A phenylalanine on a short helix near the amino terminus was the landmark of this site on a transposase zinc-ribbon domain-containing protein from Methanocaldococcaceae. Around its aromatic ring lay a mixture of aliphatic side chains, other rings and charges of both signs. The binder was a nanobody, numbered here sequentially along its chain rather than by an antibody convention. All structures and outcomes were computed, not measured, with each sequence change judged by its predicted interface.

The target sequence was: MSVEVYKLFIPKDEECIEVIRRVRWGNGYICPYCGSKDVVLKGKERRKPYIQRYRCNSCKRHFNDLTGTIFAKKRITLGEMFYIAKNLGNSSINQMSKELGRDYRTVHSFAKEIMELSEKDNLLKKLLEKNWR

The starting nanobody was: EVQLVESGGGLVQAGESLRLSCAASGSISGNYVMGWYRQPPGKQREGVAAISPNGQMYYAESVKGRFAISKANAKNTVYLQMNSLRPEDTAVYYCKVLVDGLLYWGQGTQVTVSS

In the starting model, that phenylalanine, target F9, was surrounded by binder V33 from CDR1, A50 from CDR2, and K96, L98 and L103 from CDR3. The rest of CDR3 reached toward target E15, V19, K86, N131 and W132, while the framework formed hydrogen bonds with target Y6 and S92. Each variant was built from and compared with the reference, meaning the best design up to that point. All substitutions were in the binder.

The double substitution M34W/K96F was predicted to bind worse than the starting design. Binder M34, in CDR1, had only grazed target F9, whereas K96 had rested against it. The variant could not be placed on the target with confidence, so its new contacts were unknown. Two bulky rings may have crowded this region or disturbed the nanobody's own packing, but their effects could not be separated here.

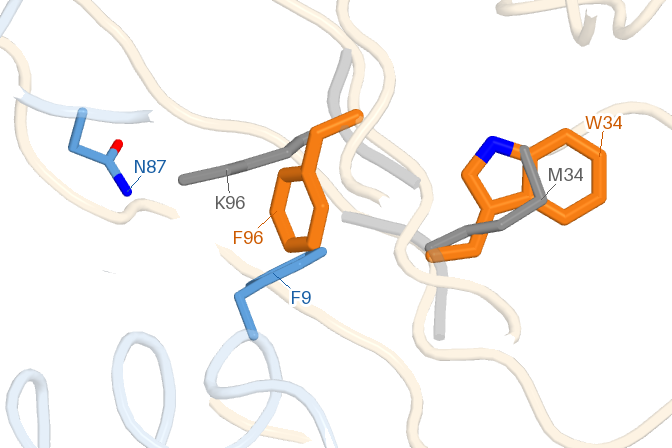
M34W/K96F laid onto the earlier design's pose near target F9 and N87, with old side chains in gray, new ones in orange and target residues in blue. The close-ups each come from a single predicted structure, whose polar contacts are dashed; some don't hold up in repeat predictions, and the text doesn't count them.

L102V, in CDR3, brought a predicted loss. The leucine had lain against target V19 and W132, while the valine made only glancing contact with V19 and K86. Valine is just one carbon smaller, but it branches closer to the backbone, and in this loop it apparently fell short of the hydrophobic surface that leucine had covered.

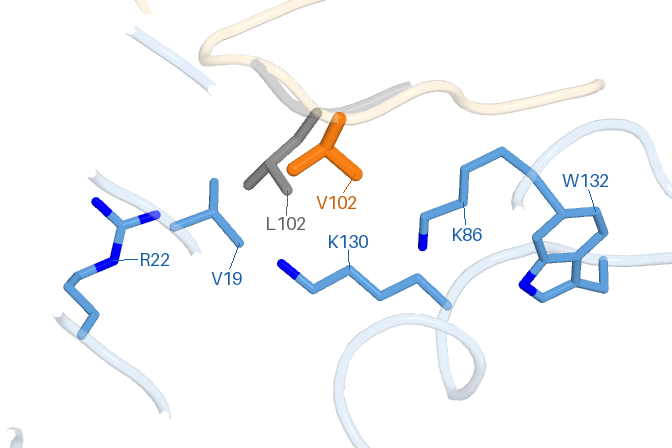
L102V beside target V19, R22, K86, K130 and W132.

At the same position, L102N scored below the reference. The leucine's contacts with target V19 and W132 gave way to a model with no reliable binding geometry. Asparagine resembles leucine in shape but ends in a polar amide, which is costly to remove from water unless it finds hydrogen-bond partners. An aliphatic side chain and an indole ring probably offered it too little in return.

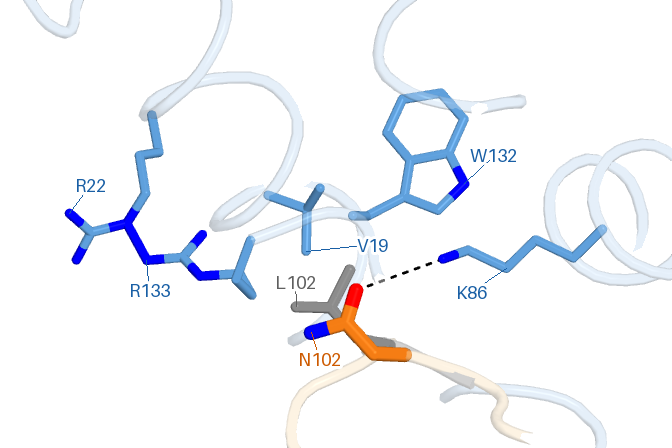
L102N with target V19, R22, K86, W132 and R133.

G35S, in CDR1, was expected to reduce affinity sharply. Binder G35 had sat just within reach of target F9, and with serine there the complex no longer had a trustworthy arrangement. A residue that makes little contact can still matter for the space it leaves, and one plausible reading was that the missing side chain made room for the target's ring.

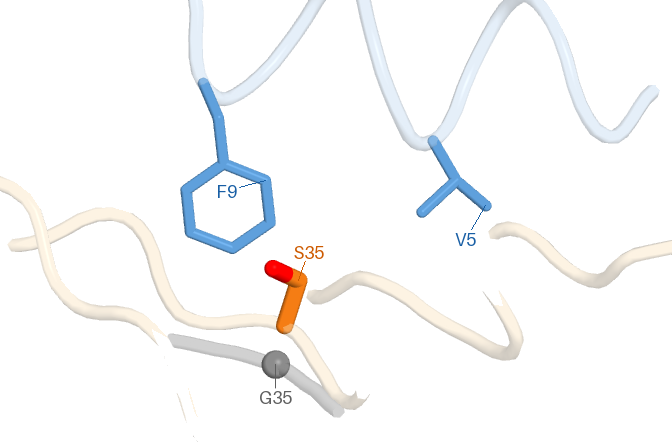
G35S laid onto the earlier design's pose, next to target V5 and F9.

The CDR3 substitution D100N left predicted binding essentially unchanged. The aspartate had been close to target E15, pairing two negative charges. The neutral asparagine lightly brushed E15 and V19, and elsewhere binder W105 came to rest on target N90. Removing a like charge might have seemed an easy gain, but the repulsion may have been weak or screened by water. The starting design remained the reference.

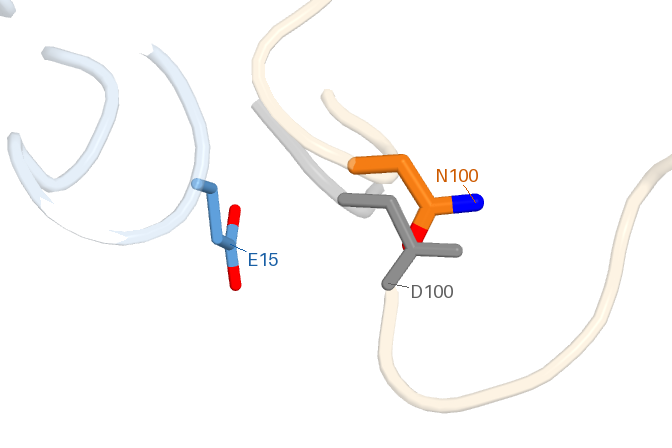
D100N opposite target E15.

With G35Y, the predicted loss was large. Tyrosine can in principle stack against phenylalanine, yet replacing the glycine's faint contact with target F9 produced no dependable model of the complex. As with serine, the result suggested a lack of room for a side chain.

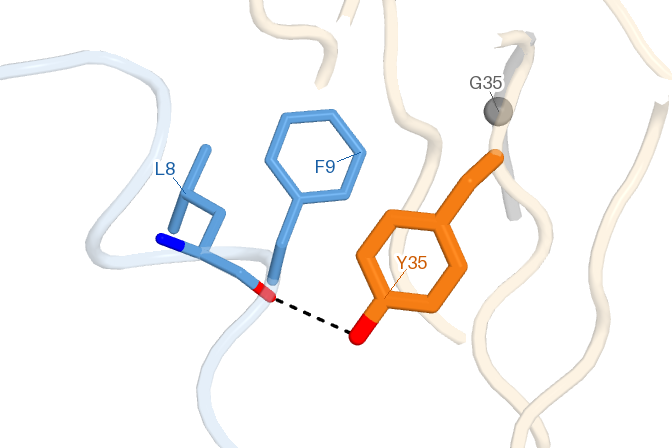
G35Y near target L8 and F9.

G35N was predicted to bind far worse. Here too, the glycine's marginal contact with target F9 was exchanged for an uncertain placement of the whole nanobody. A small hydroxyl, an aromatic ring and an amide had now fared alike, which pointed to the presence of a side chain more than to its chemistry. Crowding at the interface and disruption of the nanobody's own structure were both possible causes.

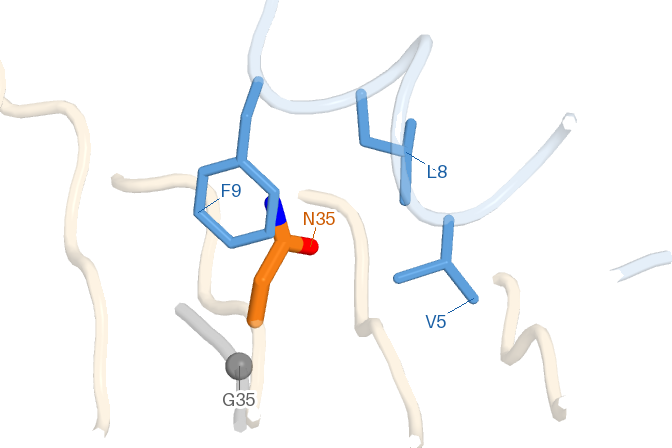
G35N laid onto the earlier design's pose, with target V5, L8 and F9.

Y32S, in CDR1, scored above the starting design and became the reference. Neither the tyrosine nor the serine kept any consistent contact with the target, although a hydrogen bond appeared elsewhere, between binder framework R45 and target N90. Losing the ring may have let the loop settle differently, but the contacts did not explain the improvement.

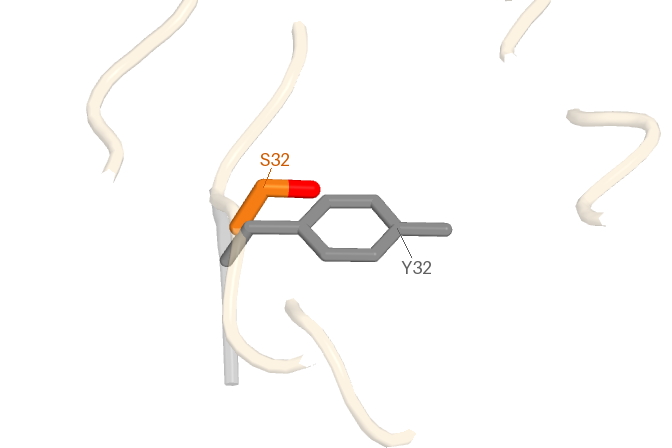
Y32S, with no target residue close enough to be drawn.

Made on that background, A50P was expected to weaken binding greatly. The CDR2 alanine had touched target F9, whereas the proline touched V5, L8 and F9, and binder E1 also gained a contact with target R133. More contacts therefore did not mean a better design. Proline restricts the backbone and lacks an amide hydrogen, so it may have strained the strand leading into CDR2.

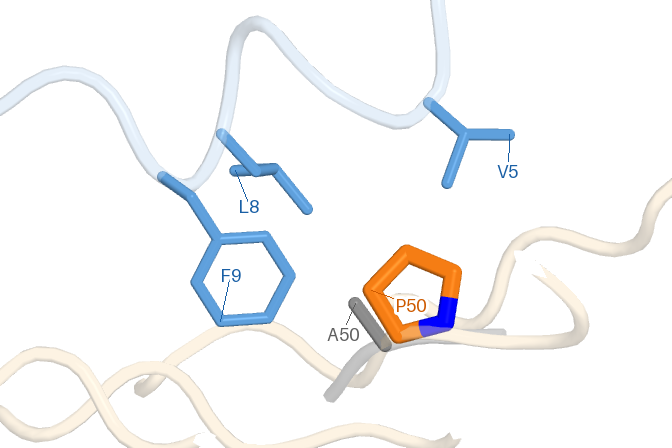
A50P against target V5, L8 and F9.

G101V, in CDR3, gave a predicted gain and was carried forward. The glycine had offered a backbone hydrogen bond to target E15. In its place, the valine nestled among target P11, E15, C16, V19, F82 and W132, a largely nonpolar pocket, and filling this space was the likely source of the benefit. Other contacts shifted too. Binder L102 left target V19, binder S52 met target L8, and binder R45 exchanged target N90 for a hydrogen bond to S91 and a salt bridge with E99.

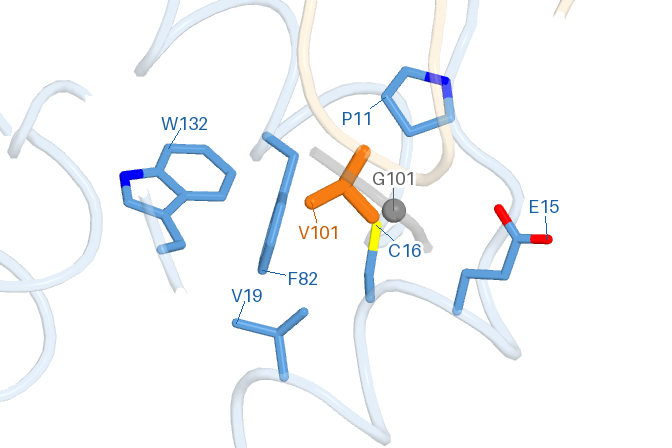
G101V among target P11, E15, C16, V19, F82 and W132.

L103D, also in CDR3, was expected to enhance affinity and joined Y32S and G101V in the reference. In the preceding design the leucine had lain against target F9 and Y83. The aspartate instead formed a salt bridge with target K86, and the backbone of binder V101 gained a hydrogen bond to the same lysine. Binder R45 meanwhile lost its bonds to target S91, Q95 and E99. Fastening CDR3 to K86 at two points seemed to outweigh both those losses and the surrendered hydrophobic contact.

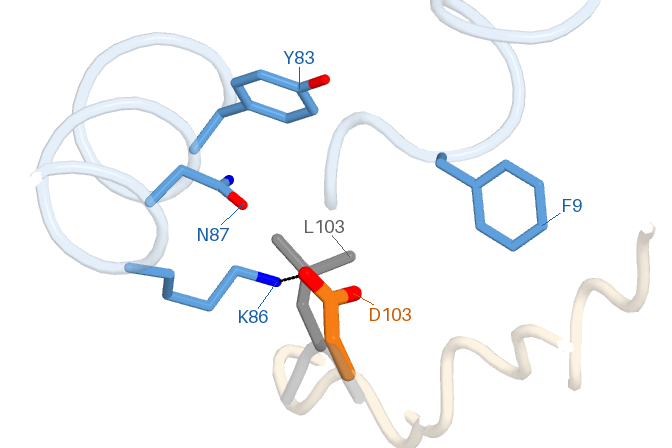
L103D with target F9, Y83, K86 and N87.

K96F, introduced alone, scored below this reference. Both the lysine and the phenylalanine lay against target F9, so the ring found no additional partner. Farther away, binder Q44, Y58 and K64 gained interactions with target S92, V5 and E4, respectively, while binder G47 lost a backbone hydrogen bond to target S2 and binder E61 parted from target M1. The reshuffling suggested that a rigid ring shifted the nanobody where lysine's flexible chain had fitted comfortably. That would also be consistent with the earlier result for M34W/K96F.

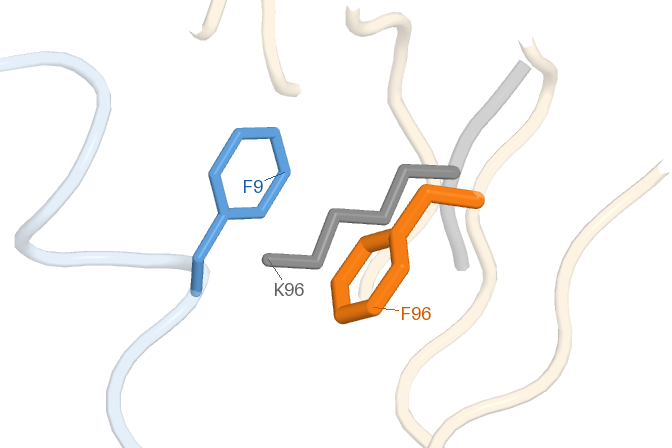
K96F beside target F9.

Together, D100G/L102V were predicted to bind better, and both substitutions were kept. Glycine removed the negative charge near target E15 and only skimmed P11 and E15. At binder position 102, the leucine had by then been touching target W132 and R133, and the valine retained W132. Binder A60 gained contact with target S2, while binder E61 and L98 lost target M1 and P11, respectively.

Neither substitution could be credited alone. L102V had been unfavorable in the starting design, but binder V101 now covered target V19, perhaps making leucine's reach unnecessary. Since charge removal by D100N had made little difference earlier, any contribution from glycine may have come from its backbone freedom.

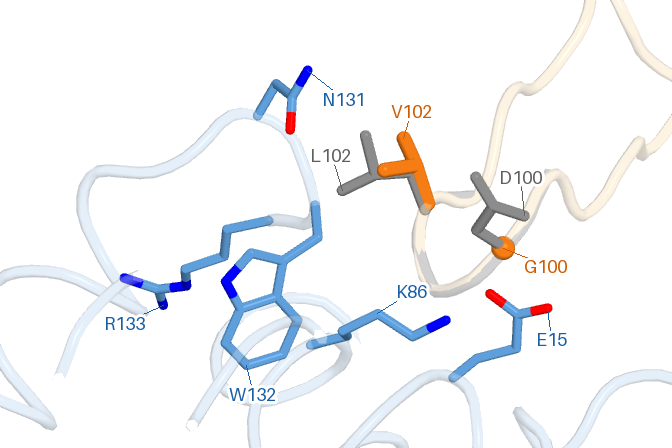
D100G/L102V near target E15, K86, N131, W132 and R133.

V101T scored level with the reference, which therefore kept its valine. Threonine has nearly the same branched shape, with a hydroxyl replacing one methyl group. It preserved the contacts with target P11, E15, C16, V19 and F82 and the backbone hydrogen bond to K86, although neither it nor binder V102 still reached target W132. The pocket appeared to tolerate some polarity as long as it was filled.

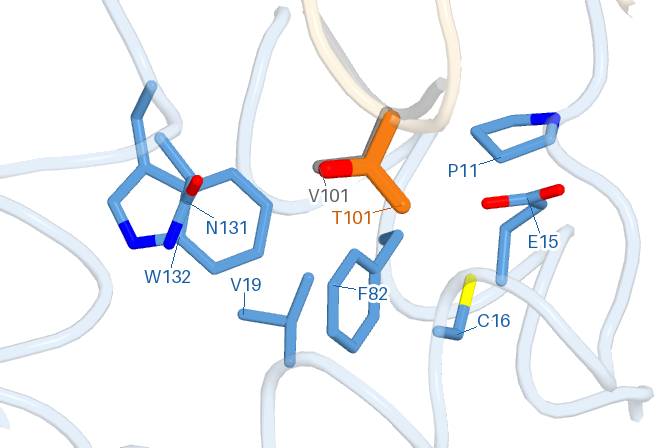
V101T among target P11, E15, C16, V19, F82, N131 and W132.

G35W/K96R produced a large predicted loss. The light contact of binder G35 and the firmer one of K96, both with target F9, gave way to a complex that could not be modelled confidently. The tryptophan was the natural suspect, given the other substitutions at position 35, but K96R was never examined alone and may have contributed.

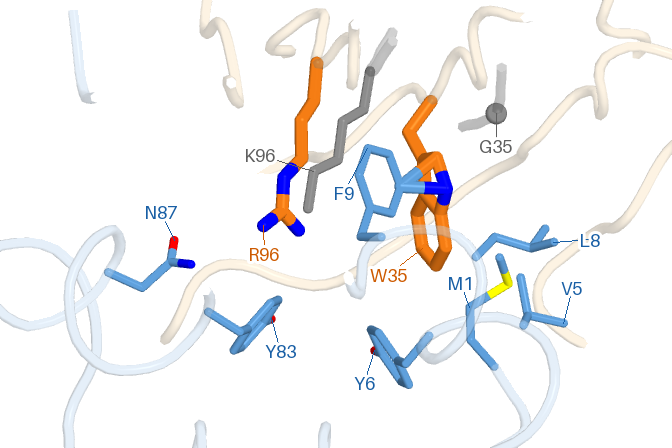
G35W/K96R with target M1, V5, Y6, L8, F9, Y83 and N87.

The best design overall carried Y32S/D100G/G101V/L102V/L103D. It was predicted to bind far better than the starting nanobody, and its interface was modelled with confidence.

Its sequence was: EVQLVESGGGLVQAGESLRLSCAASGSISGNSVMGWYRQPPGKQREGVAAISPNGQMYYAESVKGRFAISKANAKNTVYLQMNSLRPEDTAVYYCKVLVGVVDYWGQGTQVTVSS

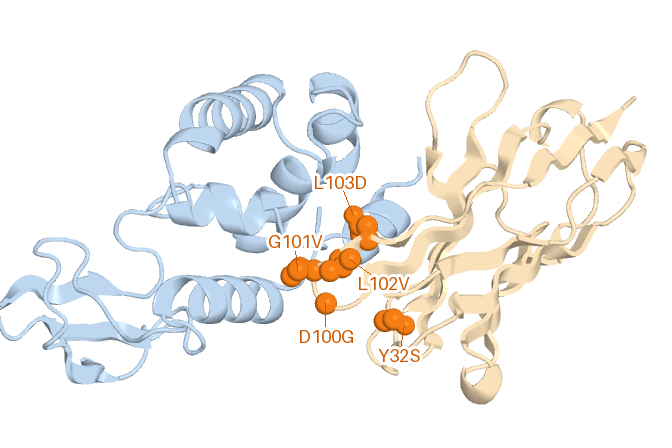
The whole final complex, with the target in pale blue, the binder in pale orange and the side chains that differ from the start as orange spheres.

For this target, the predictions favored a close, uncrowded fit around F9, supplied by binder V33, Y37, A50, K96 and L98, with glycine retained at position 35. Binder S52 and Y58 extended that surface over target L8, and the G47 backbone bonded to target S2 and Y6. In CDR3, they favored a small branched side chain at 101, valine or threonine, for the pocket lined by target P11, C16, V19 and F82, and an aspartate at 103 to pair with target K86. Position 102 suited a nonpolar residue against target W132, with valine favored only alongside G100 in the remodelled loop. Serine was preferred to tyrosine at 32, for no evident structural reason. The predictions disfavored every side chain tried at 35, proline at 50, phenylalanine at 96 and asparagine at 102.